# An antibody Fv against a peptidase U32 C-terminal domain

The binder covers a face of largely hydrophobic strands, bordered by loops bearing charged side chains, on a peptidase family U32 C-terminal domain-containing protein from Bacillales. All structures and outcomes here are computed, with no affinity measured.

Target: MFGIHGKKTTFDFAGLVLHYDEKKQIVTLQQRNFFKQGDEVEFFGPEIENFTCKIETIWDEKGNELDAARHPLQIVKFKLDQKVYPSNMMRKGK

Starting design: VH: QVQLVQSGAEVRKPGASVKVSCKASGDGFSTNFYSWVRQAPGQGLEWMGGILPIADDKNYAQAFQGRVTITANESTSTAYMELSSLRSEDTAIYYCARYDILTKAFAYWGAGTLVTVSS VL: DIQMTQSPSTLSASIGDRVTITCRASEGIDDFFAWYQQKPGKAPKLLIYKATSLQSGAPSRFSGSGSGTDFTLTISSLQPDDFATYYCQQLYGWPFTFGGGTKLEIK

Computed backbone of the complex, before any changes:
């Protein structure tokens, strides 16, 4: 097998998973770098296979809708139909 | 019961580099955000940059971009700050601090490391 | 960068006085804001978080108010232990800038 030694896509680290509510299918994420509604993102880390999804509605901790996660270390929530665990991570391509 | 233990005082000549360490006790080193803040004699606090160790994700204040390197060793629960091309104006106490997710502020501080830059 | 302007830079006051220190952000920062107390030779200590919440262990004579751009730290009745330098900090955007500090001195 020829390894994938070619150019890899660069990524921005976007956030750290804090919690996932399985019943509501809502992830709680500590944002690190900017992301917005409509972005394609990838979840990765322990206990999961990498997967991609499209960011839909984002809320802050107070329940306000956001068009984007703009503030470093801000806690945000959004719908995610695949289970993730605390310490999983989210990134987006550049 | 988070404690941040910093390395001892350093003396350097202009043009040299210095690397300061910050060893964290307690759980969760890799998933917490650590910052470096300096304070020159008689001056205020200046945020230099920080790191999230699990992602090796770093941010630097523009004033230090190109001279500061912040790293972390997850196996030793230790954060590092290296400042290069030292000048006399870099004489300061260098603090490490950990962001606290509950207060959303820097609730945990090391005791500081004095770095003296003199010819 | 978001600038944090503290005033006054130095304040002289007597034990028992009501003391007010202010901090203004160069743009709206919601409640992404903290106050720290620093005594000579010591690291800063978190005093007020999220603009208005008192940190565990801090004396109840300290209070924080404000949101957006204008923030105030109040000491209702000054005690000897309160003579220190106070710093504000925004946590709204990179870099997490501090105010210039307010040195509170005994009159």
């Amino acid at each position: 097998m020829f390894g994938i030694h070619g150019k890899k896509t660069t990524f921005d680290f976007a956030g750290l998973v804090l919690h996932y509510d399985e019943k509501k299918q809502i992830v709680t994420l500590q944002q690190r770098n900017f992301f917005k509604q409509g972005d394609e993102v990838e979840f990765f880390g322990p206990e999961i296979e990498n997967f991609t999804c499209k960011i839909e509605t984002i809320w802050d901790e107070k329940g306000n809708e956001l068009d984007a996660a703009r503030h470093p270390l801000q806690i945000v929530k959004f719908k995610l139909d695949q289970k993730v665990y605390p310490s999983n991570m989210m990134r987006k391509g550049k | 019961q988070v404690q941040l233990v910093q390395s001892g005082a350093e003396v350097r000549k202009p043009g040299a580099s210095v690397k300061v360490s910050c060893k964290a006790s307690g759980d969760g080193f890799s998933t917490n955000f650590y910052s470096w803040v300096r304070q020159a004699p008689g001056q205020g606090l200046e945020w230099m940059g920080g790191i999230l160790p699990i992602a090796d994700d770093k941010n630097y204040a523009q004033a230090f971009q190109g001279r500061v390197t912040i790293t972390a060793n997850e196996s030793t629960s230790t954060a590092y700050m290296e400042l290069s091309s030292l000048r006399s104006e870099d004489t300061a106490i260098y603090y490490c601090a950990r962001y606290d997710i509950l207060t959303k502020a820097f609730a945990y501080w090391g005791a500081g490391t004095l770095v003296t830059v003199s010819s | 960068d978001i600038q944090m302007t503290q005033s006054p830079s130095t304040l002289s006051a007597s034990i028992g006085d009501r003391v007010t220190i202010t901090c203004r952000a160069s743009e709206g920062i919601d409640d992404f804001f903290a106050w720290y107390q620093q005594k000579p030779g010591k690291a800063p200590k978190l005093l007020i978080y999220k603009a208005t919440s008192l940190q565990s262990g801090a004396p109840s004579r300290f209070s924080g108010s404000g949101s957006g751009t204008d923030f105030t730290l109040t000491i209702s009745s000054l005690q000897p232990d309160d003579f220190a330098t106070y710093y504000c900090q925004q946590l709204y955007g990179w870099p997490f800038t501090f105010g210039g500090g307010t040195k509170l001195e005994i009159k």

Numbering is sequential along each chain. Binder residues are marked VH or VL, and unmarked residues are the target's. Each mutant is built on, and compared with, the best design so far.

## CDR-H3 and the light-chain loops

Q: Does VH Y99N/K104G enhance predicted binding?

A: No, it reduces it. In CDR-H3, VH Asn99 still meets Leu73, but offers less nonpolar surface than tyrosine. VH Gly104 gives up the salt bridge to Glu61, which VL Lys50 takes over, and VH Ile101 loses Ile75. Thinner packing may be responsible.

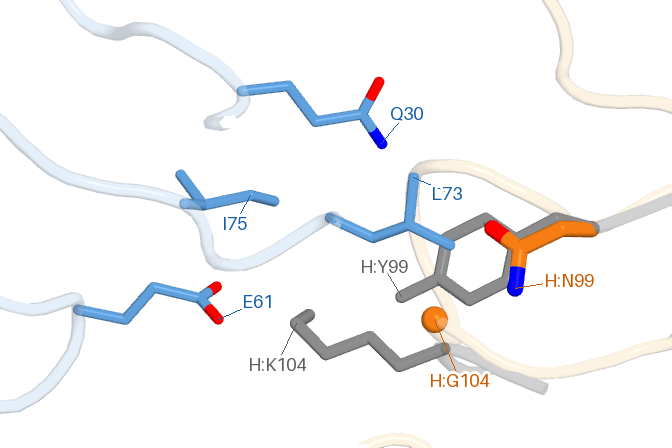
VH Y99N/K104G near Glu61, Leu73 and Ile75, with old side chains gray, new ones orange and target residues blue. Throughout, dashed lines are the polar contacts of just the one model drawn; some don't hold up in repeat predictions, and the text doesn't count them.

Q: Does VL D31V/G93V/F96A improve predicted recognition?

A: No, recognition worsens sharply. VL Val31 cannot keep the salt bridge to Lys62, VL Ala96 loses the ring's contacts with Pro72 and Leu73, and VL Val93, like glycine, only grazes Pro72. Those losses apparently outweigh gains elsewhere, including VL Trp94 reaching Leu73.

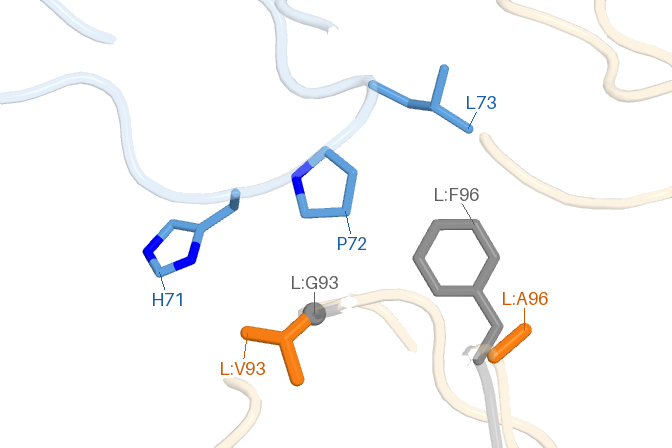
VL G93V/F96A beside His71, Pro72 and Leu73.

## The heavy chain over the strands

Q: Is VH I54Y/I101T predicted to be favourable or unfavourable for binding?

A: Strongly unfavourable. In CDR-H2, VH Tyr54 keeps Met89, adds Leu16 and Ser87, and hydrogen-bonds to the Ser87 backbone. However, the smaller VH Thr101 abandons Leu18 and Ile75 and merely brushes Gln30. Uncovering that hydrophobic pair may cost more than tyrosine gains.

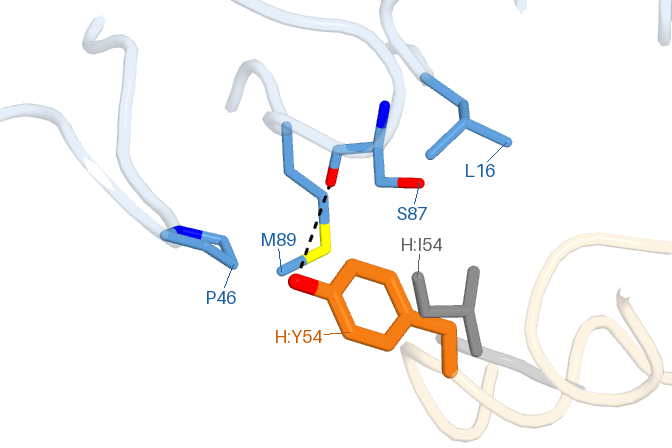
VH I54Y with Leu16, Ser87 and Met89.

Q: Does VH A55R/K104S enhance modelled binding?

A: Yes, and it becomes the best design so far. Alanine touched only Phe13, whereas VH Arg55 also reaches Phe44 and Met89, plausibly because its long chain can lie along nonpolar surfaces. VH Ser104 scarcely touches Glu61, but VL Lys50 supplies the salt bridge instead.

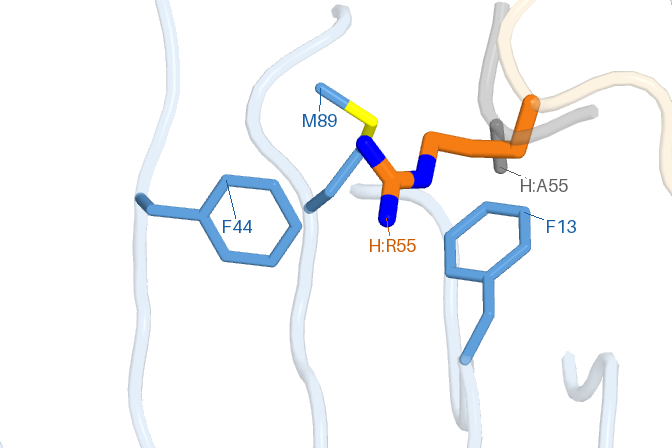
VH A55R against Phe13, Phe44 and Met89.

Q: Does VH Y99F/I101H confer better predicted recognition?

A: Yes, and both changes are carried forward. VH Phe99 holds Leu73 without a hydroxyl, and the ring of VH His101 covers Leu18 and Ile75 as isoleucine did. VH Thr31 gains Ser87 and VH Leu52 gains Leu16, suggesting a closer overall fit.

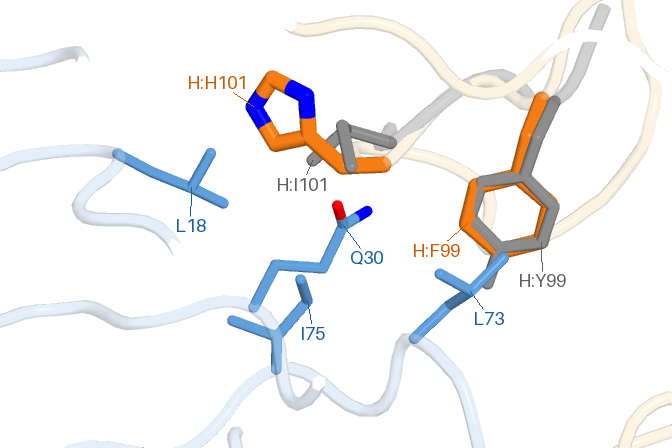
VH Y99F/I101H near Leu18, Leu73 and Ile75.

## The loops bearing Arg32 and His71

Q: Is VH D57E/S104G expected to favour binding?

A: No, it is unfavourable. The longer VH Glu57 keeps Phe13 and the Arg32 salt bridge, but no longer rests against Arg32. VH Asn59 loses its hydrogen bond to Arg32, VH Leu52 loses Leu16, and VH Gly104 drops serine's faint contacts. Altered geometry or glycine's flexibility could be responsible.

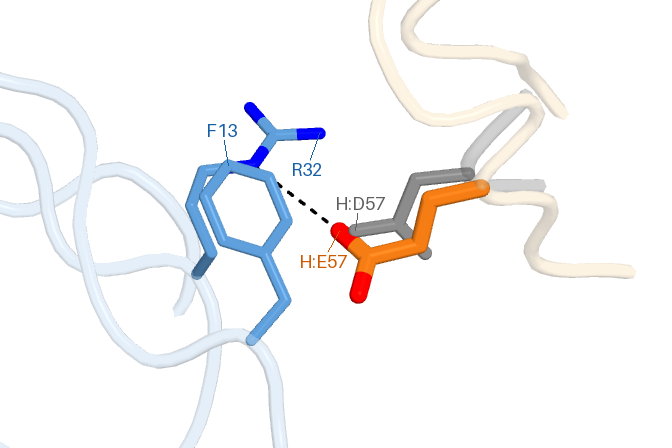
VH D57E beside Phe13 and Arg32.

Q: Does VH D57L with VL D31E enhance predicted binding?

A: No, it greatly reduces it, and no reliable complex emerges. VH Leu57 lacks the charge that paired with Arg32, while VL Glu31 lengthens the acid that paired with Lys62. Removing a charge seems the harsher change, though neither is tested alone.

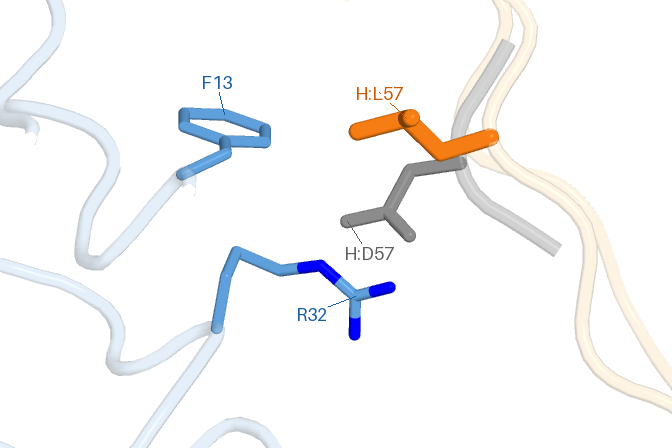
VH D57L overlaid on the earlier pose, with Phe13 and Arg32.

Q: Does VH L52E with VL Y92H/G93V improve modelled recognition?

A: No, recognition is far worse, and the binder's placement is uncertain. VH Leu52 lay against Phe13, Leu16 and Arg32, a largely nonpolar setting that may reject glutamate. VL His92 shrinks the ring that met His71, and VL Val93 may constrain CDR-L3 near Pro72.

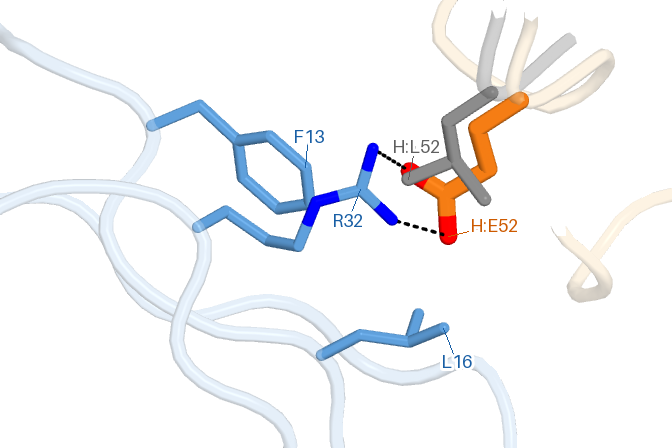
VH L52E among Phe13, Leu16 and Arg32.

Q: Is VL Y92E/F96Y favourable or unfavourable for predicted binding?

A: Very unfavourable, with no dependable binding mode. VL Tyr92 met His71 through both packing and a backbone hydrogen bond, and glutamate removes its ring. VL Tyr96 adds a hydroxyl to the ring that sat on Pro72 and Leu73. Either may spoil this snug contact.

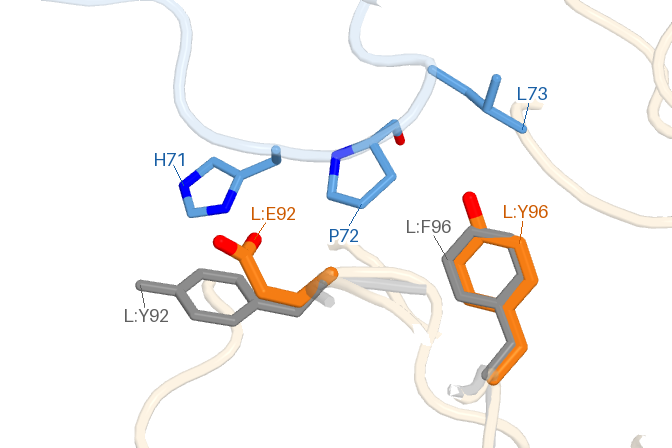
VL Y92E/F96Y overlaid on the earlier pose, with His71, Pro72 and Leu73.

## Leu73, the Phe13 patch and their surroundings

Q: Does VH I54L/F99N enhance computed binding?

A: No, it reduces it greatly. VH Leu54 retains Met89 and VH Asn99 retains Leu73, yet VL Trp94 slips off Leu73 and VH Leu52 off Leu16. A small amide may support the neighbouring packing less well than a ring.

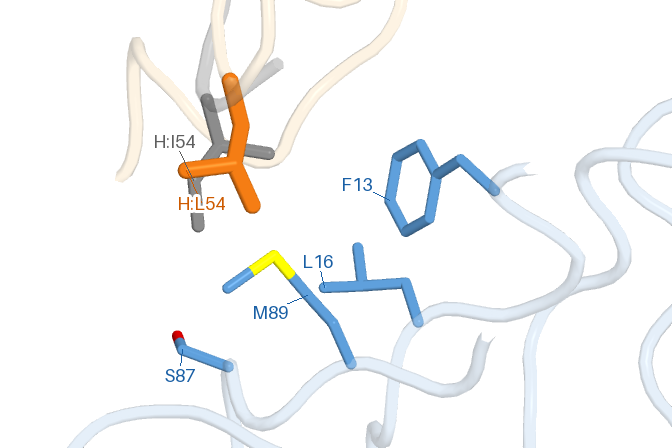
VH I54L near Phe13, Leu16 and Met89.

Q: Does VH D57R/S104P improve predicted recognition?

A: No, it worsens markedly, and no convincing arrangement is found. VH Arg57 replaces the acidic partner of Arg32 with a like charge, which probably repels it. VH Pro104 may also distort CDR-H3, where serine lightly touched Glu61 and Ile75.

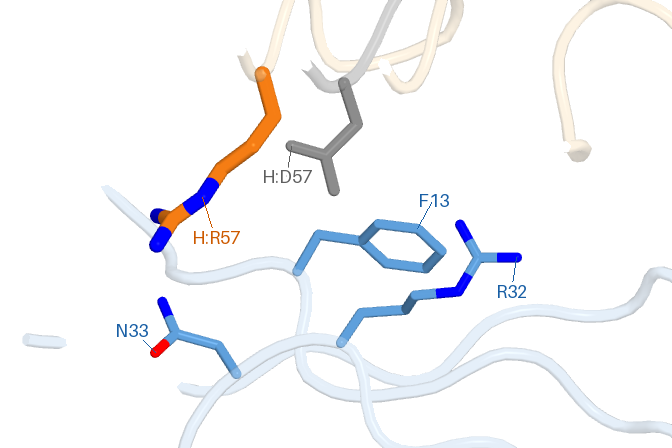
VH D57R with Phe13, Arg32 and Asn33.

Q: Is VH R55F/F99Y with VL W94F predicted to favour binding?

A: No, it is highly unfavourable, and the binder docks differently. VH Phe55 leaves the Phe13 patch for Ile26, Trp59 and Lys77. VH Tyr99 trades Leu73 for Lys62 and Asn64, and VL Phe94 trades Pro72 and Leu73 for Glu61. These contacts do not reveal which change causes the move.

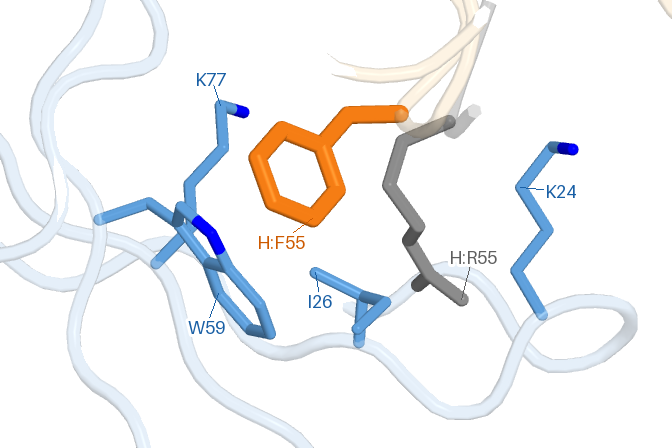
VH R55F near Ile26, Trp59 and Lys77, with the old binder overlaid on the new pose.

Q: Does VH F99L with VL F32L enhance modelled binding?

A: No, it reduces it severely, leaving no trustworthy pose. VH Phe99 covered Leu73, and VL Phe32 covered His71 and Gln74. Leucine is still hydrophobic, so a ring's breadth and flatness probably matter at one or both sites.

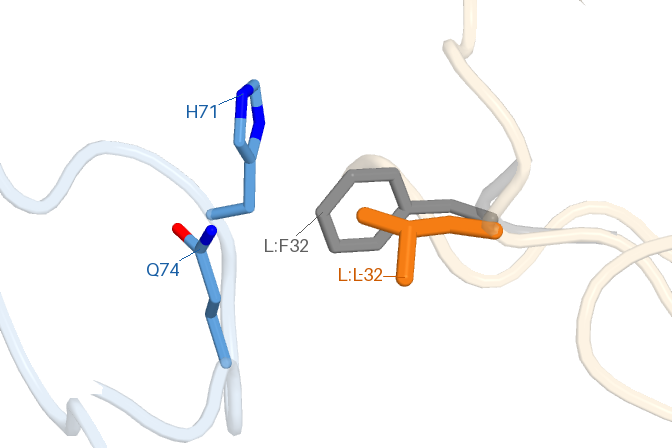
VL F32L overlaid on the earlier pose, with His71 and Gln74.

Q: Does VH T31I/F99N improve computed recognition?

A: No, recognition is much worse. In CDR-H1, VH Ile31 keeps Leu16 and Ser87. VH Asn99 stays on Leu73, but VL Trp94 again loses it. VH Phe33 gains Arg32, while VH Asp57 stops packing there and the VH Asn59 hydrogen bond disappears. Every mutant with VH Asn99 has fared worse, which casts suspicion on that change.

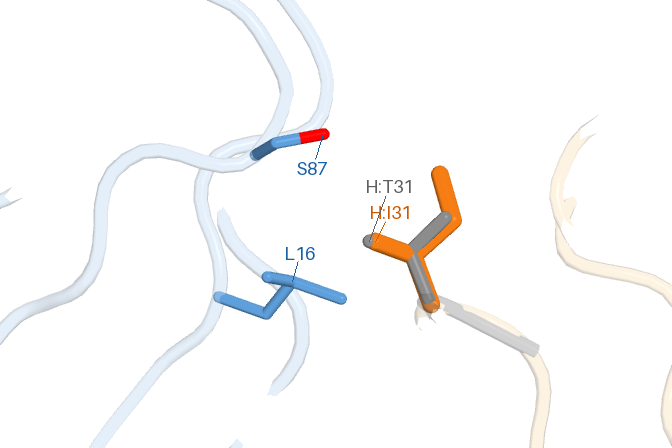
VH T31I beside Leu16 and Ser87.

Q: Is VH N32H/F99W with VL L91R favourable or unfavourable for predicted binding?

A: Favourable, making it the best design so far. VH Trp99 presents a larger ring to Leu73, a plausible but unproven source of the gain. As before, VH position 32 makes no lasting contact and VL position 91 only skims Pro72. VH Ile54 gains Phe13, although VH Asp57 stops packing against Arg32 and VH Arg55 now sits near the like-charged Arg91.

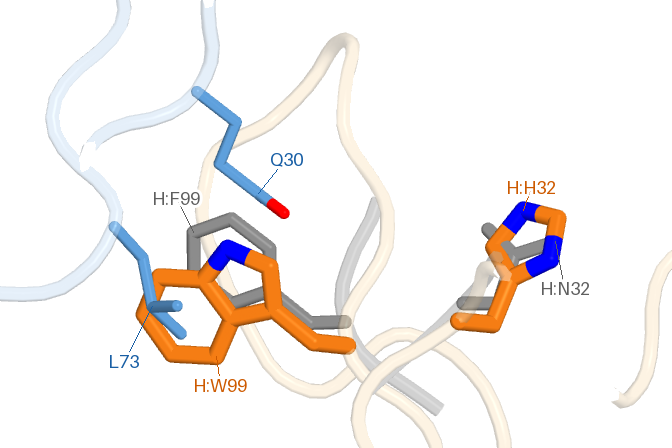
VH N32H/F99W with Gln30 and Leu73.

Q: Does VH R55Y/D57G enhance predicted binding?

A: No, it reduces it considerably. VH Tyr55 preserves contact with Phe13, Phe44 and Met89 and removes the charge near Arg91. VH Gly57, however, swaps the Arg32 salt bridge for a backbone hydrogen bond and loses Phe13, as does VH Ile54. The missing aspartate is the likelier cause.

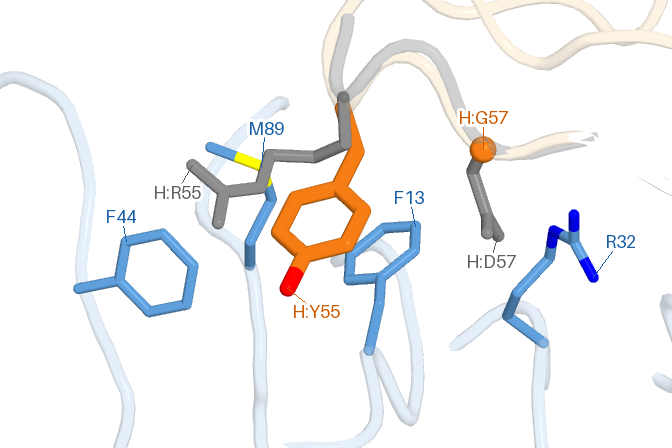
VH R55Y/D57G with Phe13, Arg32, Phe44 and Met89.

## The whole interface

The overall best design carries VH N32H/A55R/Y99W/I101H/K104S and VL L91R. Its interface is confidently modelled, and it is predicted to bind far better than the start.

Final design: VH: QVQLVQSGAEVRKPGASVKVSCKASGDGFSTHFYSWVRQAPGQGLEWMGGILPIRDDKNYAQAFQGRVTITANESTSTAYMELSSLRSEDTAIYYCARWDHLTSAFAYWGAGTLVTVSS VL: DIQMTQSPSTLSASIGDRVTITCRASEGIDDFFAWYQQKPGKAPKLLIYKATSLQSGAPSRFSGSGSGTDFTLTISSLQPDDFATYYCQQRYGWPFTFGGGTKLEIK

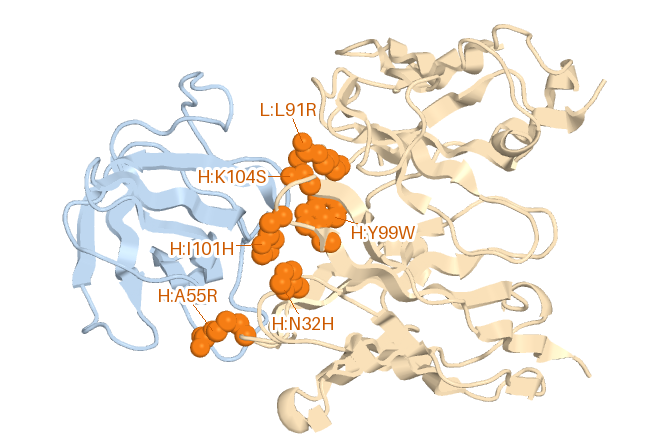
The final complex, with the target pale blue, the binder pale orange and side chains that differ from the start as orange spheres.

Because changes came in groups, individual preferences remain inferences. The predictions favour aromatic cover for the target's His71–Gln74 stretch: a ring at VH 99, tryptophan in the best design, supported by VH Phe33 and VL Phe32, Tyr92, Trp94 and Phe96.

On the strands, they favour VH Leu52 and Ile54 around Phe13, a long arginine at VH 55 reaching Phe44 and Met89, and enough bulk at VH 101 to cover Leu18. Among the charges, they favour VH Asp57 and Asn59 against Arg32, VL Asp31 against Lys62, and VL Lys50 against Glu61, which lets VH 104 be serine.

The changes to avoid, by these predictions, are losing the aromatic rings, replacing VH Asp57, putting an acid at VH 52, shrinking VH 101 to threonine, and placing glycine or proline at VH 104.